The target is a bacterial heme-binding protein, possibly one domain of a larger chain, and the binder is a nanobody.

Target sequence: MASGLTLERVEQCLQQGKAEAQRLGVEAAIVVVDAAGHLMGALRFAEALWVTPQIAQAKATTAVAFRASTAELETRWQERPMFANSVLNLSPGQFVVGKGAVPIVMDGTVVGAVGVSGGIPADLDHTIAEAAVA

Starting nanobody: QVQLVESGGGLVQPGGSLRLSCAASGSVSSIKSMGWYRQAPGEQRESVASMNRKGGAYYADSVKGRFTISRDNAKNTVALQMNSLKPEDTAVYYCHAVSYRRLKILEYWGQGTQVTVSS

A model of the two together, with the target as the first chain:
Amino acid sequence: MASGLTLERVEQCLQQGKAEAQRLGVEAAIVVVDAAGHLMGALRFAEALWVTPQIAQAKATTAVAFRASTAELETRWQERPMFANSVLNLSPGQFVVGKGAVPIVMDGTVVGAVGVSGGIPADLDHTIAEAAVA
Amino acid sequence: QVQLVESGGGLVQPGGSLRLSCAASGSVSSIKSMGWYRQAPGEQRESVASMNRKGGAYYADSVKGRFTISRDNAKNTVALQMNSLKPEDTAVYYCHAVSYRRLKILEYWGQGTQVTVSS
């Protein structure tokens, strides 16, 4: 049983996310990071804003760092804004808390995450990320 | 410049149905998606459903299977058929549209229409 994030799995996640973004009409960026938060793959739809891939990557980095979807983290931290702001300032630009990132779990272990940005509302980003890891 | 006007809200008994409609005017050719948000008293505004120009639809889990979004591209309208209504569906419903223009993403909002489901 494979215990790490393979390139084949990364490509599968990207293609599954792309298909859902196309279905929803979202000009998205979709990023996959490994368990250490390092970039494994990305794609950007042509009309996505230039900043969108950076946001998607930061969402993915946040999801692996806390082993939770960024939708869950939004809920968890909504009554702790000072803590959430402190976390974001640990490494400027590396963390974004906002719906759109979902951990990749293999055999009960978080091995990476998919991050998505570009959807309005951000629930679309979360939906795309869920489809990507499915 | 896009203007959105909602209609169809009202008072209904639990288990009943309502159909909301939203008409877009102005620069409507630039609209990529249209949809609905709702806000109950004391709650944050939440997404309910949206539909892109080609018919791809999103639904919140809380309404999936009970609500149906549809678009009439010729009339630039979006409708929300709300069936099996529950008291928890009581809220102001807002029409929402997203437009992509070169270098900008623009969001437009209607004034809202009240939906009340009496227990």

The target's site combines helical residues Q22 to L24, D123, L124 and T127 with loop residues G25 to E27, E47, L49, G118, I120 and P121. Residues are numbered sequentially along each chain, without an antibody numbering scheme. All structures and outcomes here are computed rather than measured, so real binding may differ. Every replacement is in the binder, and each variant is compared with the baseline, the best design so far.

Does G56A tend to improve or spoil binding?

Result: It is predicted to spoil it badly. G56 in CDR2 only grazes target R23, yet with alanine the binder has no reliable docked position. The loop may need glycine's backbone freedom, or lack room for a methyl group.

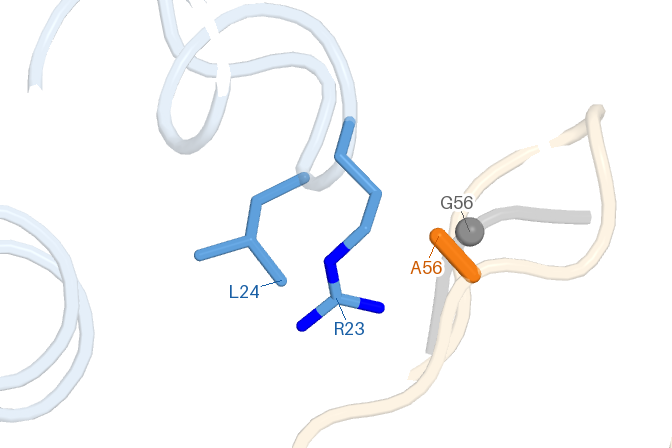
G56A beside target R23 and L24, with the old side chain gray, the new one orange and target residues blue. Here and below, any dashes link polar atoms that lie close in one sampled model; the text goes by what most predictions agree on, which may be fewer bonds.

Judge S50N with E107K: does binding drop?

Result: Yes, predicted binding drops sharply. In the baseline, S50 in CDR2 brushes target L124, and E107 in CDR3 rests on target I120. The variant cannot be placed with confidence. Crowding at 50 or charge reversal at 107 could be responsible.

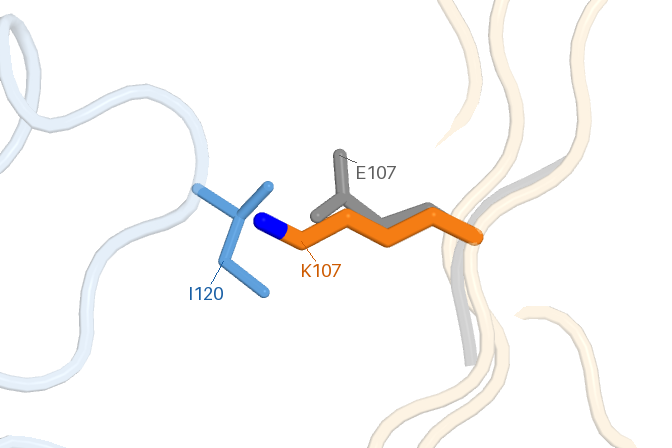
E107K near target I120, with the variant overlaid on the earlier design's pose.

Which binds more strongly, the baseline or V28T with R101S?

Result: Neither; the predictions look equivalent. Position 28 in CDR1 and position 101 in CDR3 make no lasting target contact before or after, which probably explains the tie. Neither replacement is kept.

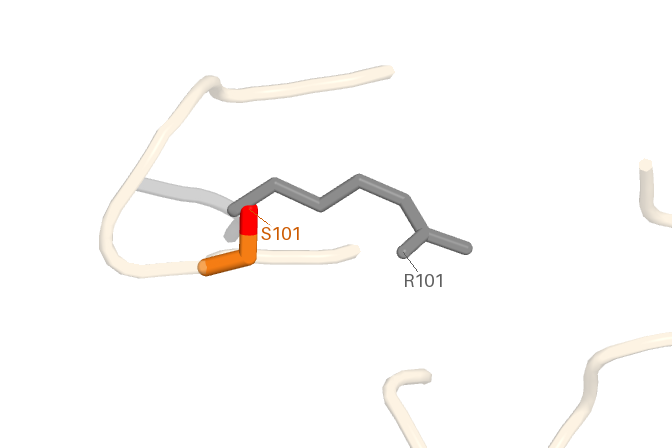
R101S, with no target residue close enough to draw.

True or false: K54E would outperform the baseline.

Result: True, it is predicted to. Neither lysine nor glutamate at this CDR2 position steadily touches the target, but binder L103 gains packing and a backbone hydrogen bond with target E47. The effect seems indirect, and the contacts do not reveal its route. K54E joins the baseline.

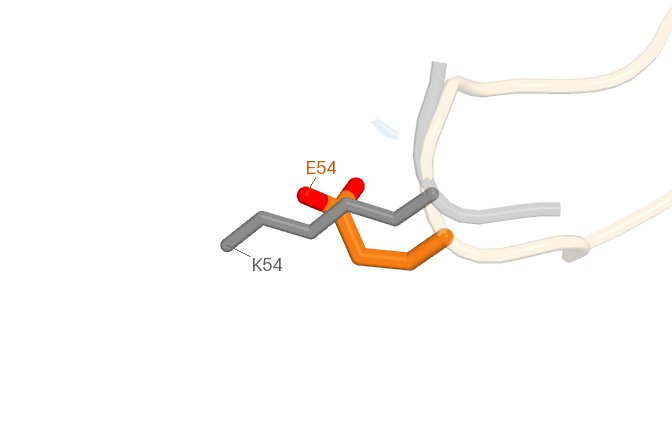
K54E, with no target residue close enough to draw.

Up, down or flat: binding after N52S?

Result: Up, as modelled. N52 in CDR2 hydrogen-bonds to the backbone of target R23 and lies against L24 and G25. Serine gives up the G25 contact but keeps the others, suggesting that a shorter hydrogen-bonding side chain fits this helix end more comfortably. N52S is carried forward.

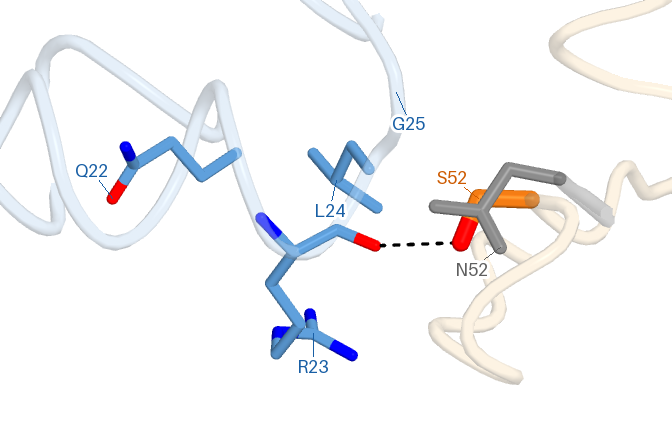
N52S beside target Q22, R23, L24 and G25.

Do S33T and L103G together improve or spoil binding?

Result: They are expected to improve it. In CDR1, S33 only skims target L24, whereas the larger threonine settles against target G25, as does binder K32. In CDR3, glycine gives up L103's packing and backbone bond with target E47, merely brushing E47 and L49. Binder Y100 also loses its hydrogen bond to the backbone of target G118. Better CDR1 packing may outweigh these losses, but neither replacement can be credited alone. Both enter the baseline.

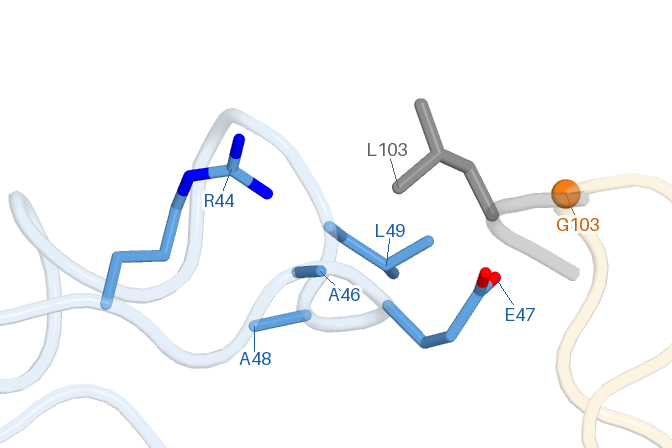
L103G near target R44 and A46 to L49.

Judge A57P: does binding drop?

Result: Yes, predicted binding drops. Proline preserves this CDR2 position's backbone hydrogen bond to target R23, but neighbouring binder Y58 loses its bond to target D123. The rigid ring may nudge the tyrosine out of alignment.

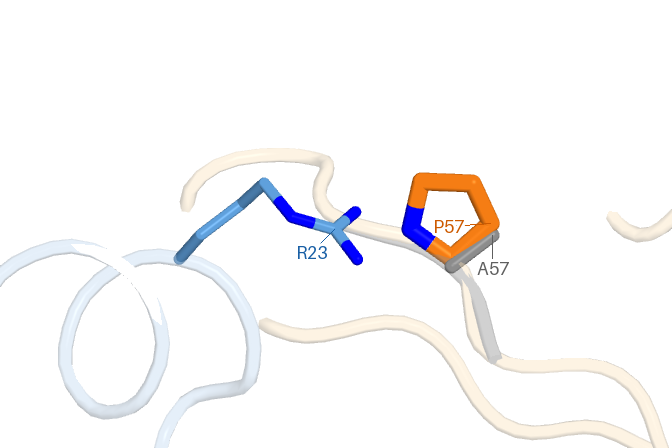
A57P beside target R23.

Rank S52P against the baseline: which binds more strongly?

Result: The baseline is predicted to. Proline lies against target L24 and G25 but cannot supply serine's hydrogen bond to the R23 backbone. Binder K32 also loses its salt bridge to target E27, binder T33 leaves target G25, and binder Y58 loses its bond to target D123. Position 52 seems to help seat both CDR1 and CDR2.

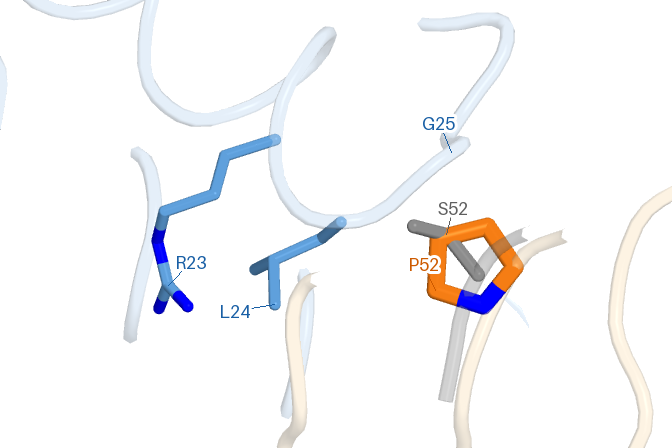
S52P beside target R23, L24 and G25.

True or false: S52H with Y100K would outperform the baseline.

Result: False, it is expected to do far worse. Histidine touches target L24 and G25 without bonding to R23. In CDR3, lysine trades Y100's packing on target E27 and E47 for a salt bridge to E47. Meanwhile, binder K32 and T33 leave target G25, and K32's bridge to target E27 breaks. The new charge pair apparently cannot offset this disruption.

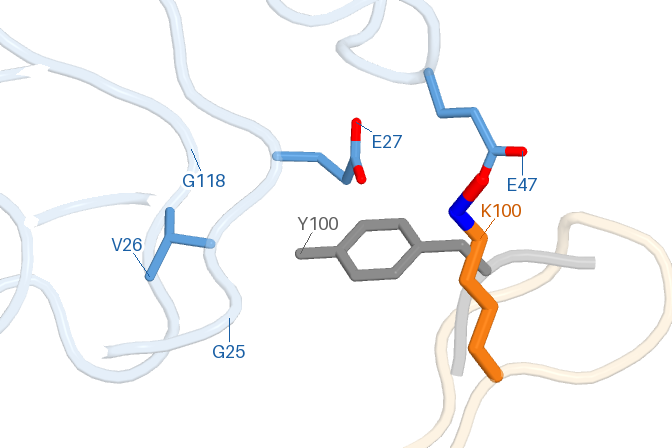
Y100K near target G25 to E27, E47 and G118.

Up, down or flat: binding after S52Y with Y58H?

Result: Far down in the prediction, with no dependable binding arrangement. The baseline uses S52 to bond to target R23, and Y58 to bond to target D123 while covering D123 and L124. Tyrosine may be too bulky at 52 and histidine too short at 58, but their effects cannot be separated.

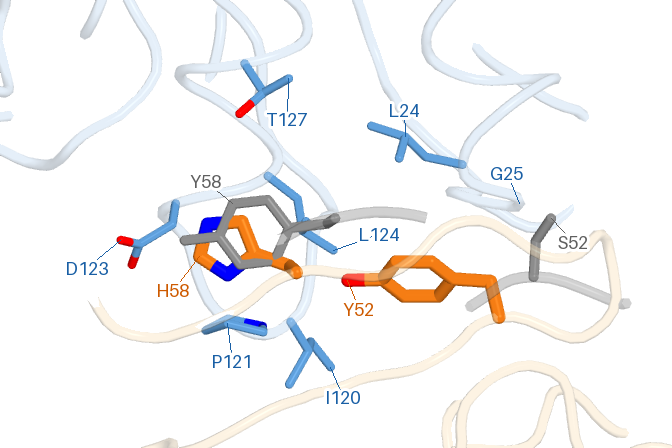
S52Y and Y58H near target L24, G25, D123 and L124.

Does Y100K alone improve or spoil binding?

Result: It is predicted to spoil it. Lysine touches target E47, this time without a salt bridge, and loses tyrosine's contact with target E27. Binder K32 and T33 come off target G25, and binder I105 off target L49. Even between two glutamates, a broad ring seems more useful than a positive charge. The decline is smaller than with S52H included, suggesting that histidine adds its own cost.

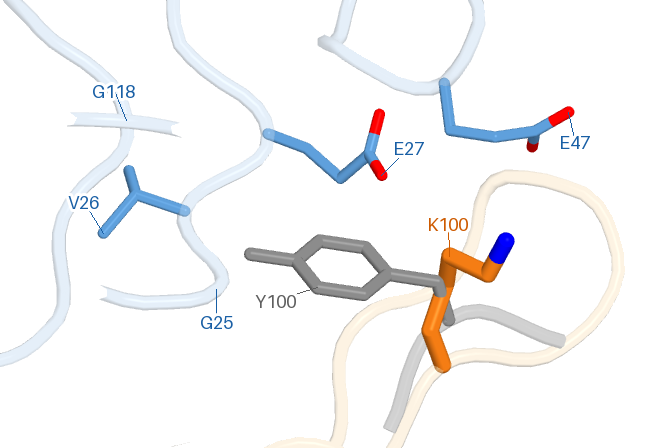
Y100K near target G25 to E27, E47 and G118.

Judge K32R with I105V: does binding drop?

Result: No, predicted binding holds steady. Arginine in CDR1 retains the salt bridge to target E27 and the contact with G25, adding packing on E27. Valine in CDR3 still reaches target L49. Both preserve the original chemistry, which fits the tie. The baseline stays.

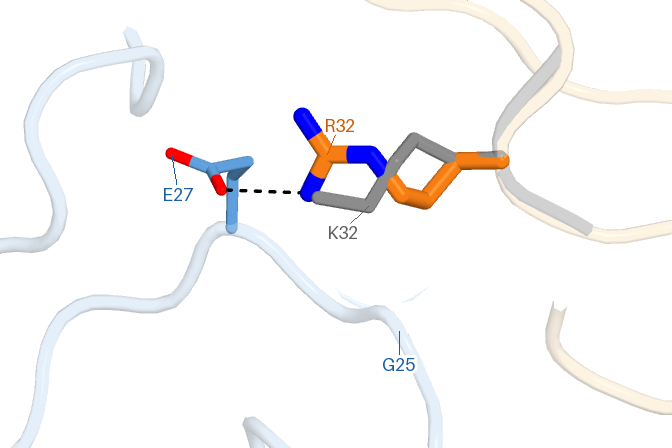
K32R beside target G25 and E27.

Which binds more strongly, the baseline or Y100F with G103T?

Result: The baseline, according to the prediction. Phenylalanine keeps the contact with target E27 but loses E47, and binder K32 slips off target G25. Threonine, like glycine, only skirts target E47 and L49. Either the missing hydroxyl or a stiffer CDR3 could be the cause.

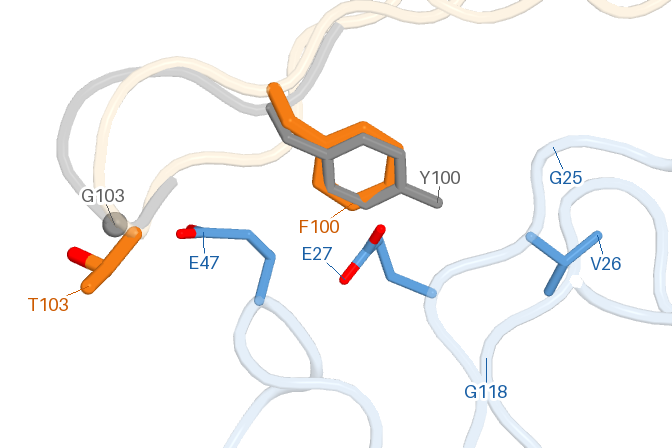
Y100F and G103T near target G25 to E27, E47 and G118.

True or false: S50P with A57R would outperform the baseline.

Result: False, the two are expected to tie. Proline sits more fully against target L124 than serine does. Arginine loses the backbone bond to target R23, only brushing R23 and L24, and framework Y37 leaves target P121. Added nonpolar packing may balance the losses. Neither replacement is retained.

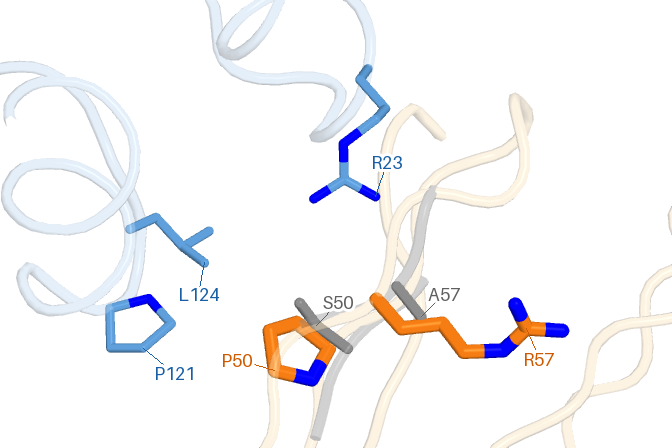
S50P and A57R near target R23, P121 and L124.

Up, down or flat: binding after A57V?

Result: Down, as computed. Valine loses alanine's backbone hydrogen bond to target R23 and makes only glancing contact with R23 and L24. Its branched side chain may hinder close approach, with no new packing to compensate.

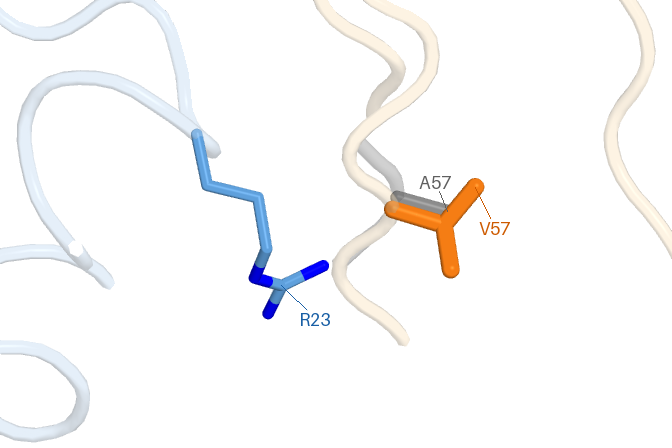
A57V beside target R23.

Does S52I tend to improve or spoil binding?

Result: It is predicted to spoil it severely. Isoleucine touches target L24 and G25, but its side chain cannot bond to the R23 backbone. Binder T33 leaves target G25, and binder Y58 loses both bonding and packing with target D123. Nonpolar bulk here probably pushes neighbouring contacts apart.

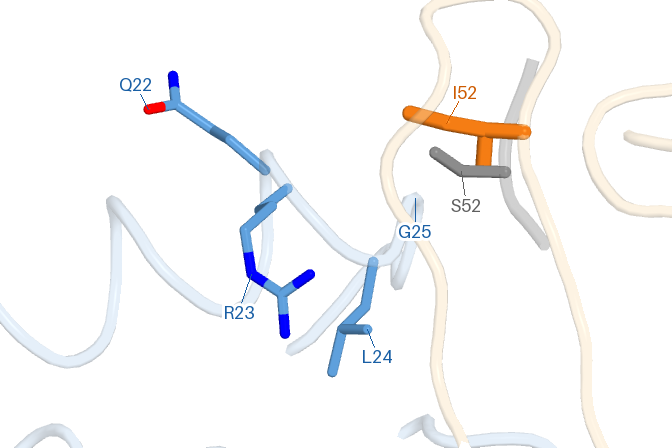
S52I beside target Q22, R23, L24 and G25.

Judge L106P: does binding drop?

Result: No, it holds steady in the model. Neither residue at this CDR3 position makes a persistent target contact, and the loop appears to tolerate proline. The baseline keeps leucine.

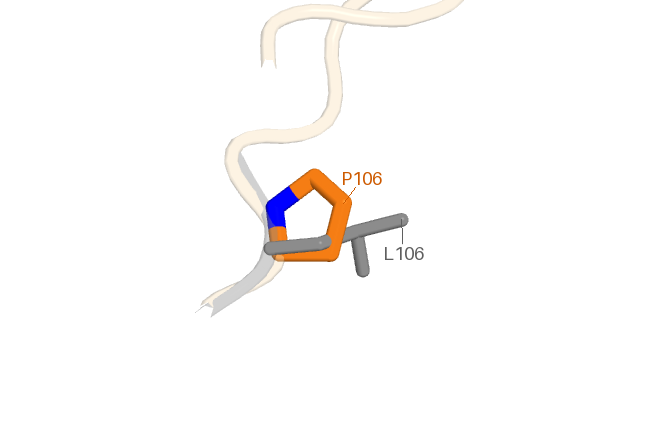
L106P, with no target residue close enough to draw.

Rank Y100F with I105Q against the baseline: which binds more strongly?

Result: The baseline is predicted to be stronger. Phenylalanine here keeps both target E27 and E47 in contact, while glutamine at 105 leaves target L49 for I120. Losing the nonpolar pairing with L49 is a plausible cost, but Y100F appears in both declining pairs that test it and may contribute.

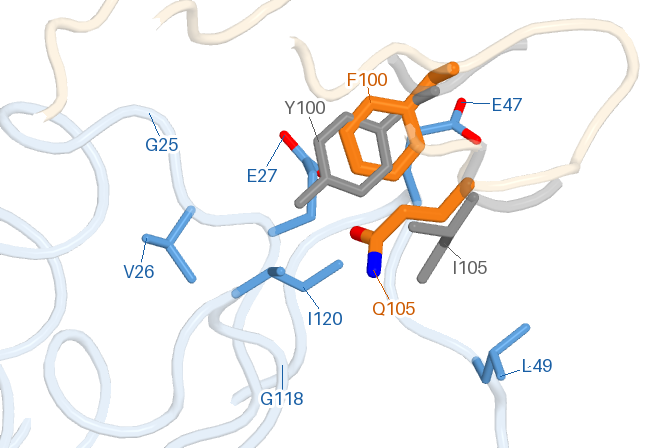
Y100F and I105Q near target E27, E47, L49 and I120.

The best design overall carries S33T, N52S, K54E and L103G. It is predicted to bind far better than the starting nanobody, and its interface is modelled with confidence.

Final nanobody: QVQLVESGGGLVQPGGSLRLSCAASGSVSSIKTMGWYRQAPGEQRESVASMSREGGAYYADSVKGRFTISRDNAKNTVALQMNSLKPEDTAVYYCHAVSYRRGKILEYWGQGTQVTVSS

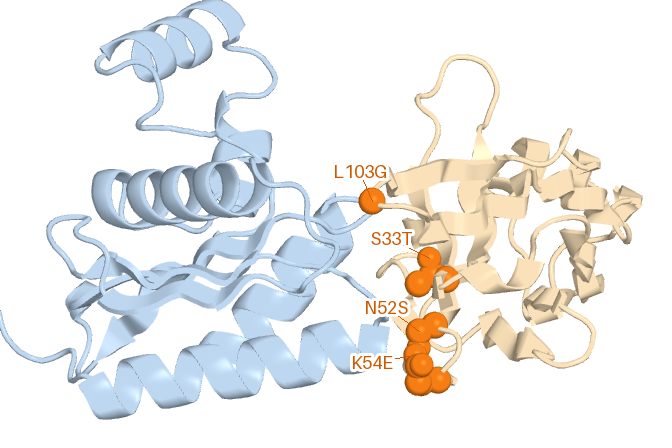
The final complex, with the target pale blue, the binder pale orange and the side chains that differ from the start as orange spheres.

Against target R23 to G25, the predictions favor a compact CDR2: a small hydrogen-bonding serine at 52, glycine at 56, and alanine at 57 with its backbone bonded to target R23. Binder Y58 supplies a ring and a hydrogen bond against target D123 and L124. Glutamate is preferred to lysine at binder position 54, despite making no steady contact.

In CDR1, the favored design lays K32 and T33 against target G25, with a positive side chain at 32 pairing with target E27. In CDR3, it uses tyrosine at 100 across target E27 and E47, and a nonpolar residue at 105 against target L49. Binder V98 and E107 cover target I120, while framework Y37 and S47 cover target P121. T33 and G103 are supported only as a pair.

The predictions argue against proline or bulky residues at binder position 52, alanine at 56, proline or valine at 57, and lysine at 100. They also disfavor S50N with E107K, and both pairs containing Y100F. The replacements tried at 28, 101 and 106, which make no steady target contact, bring no predicted gain.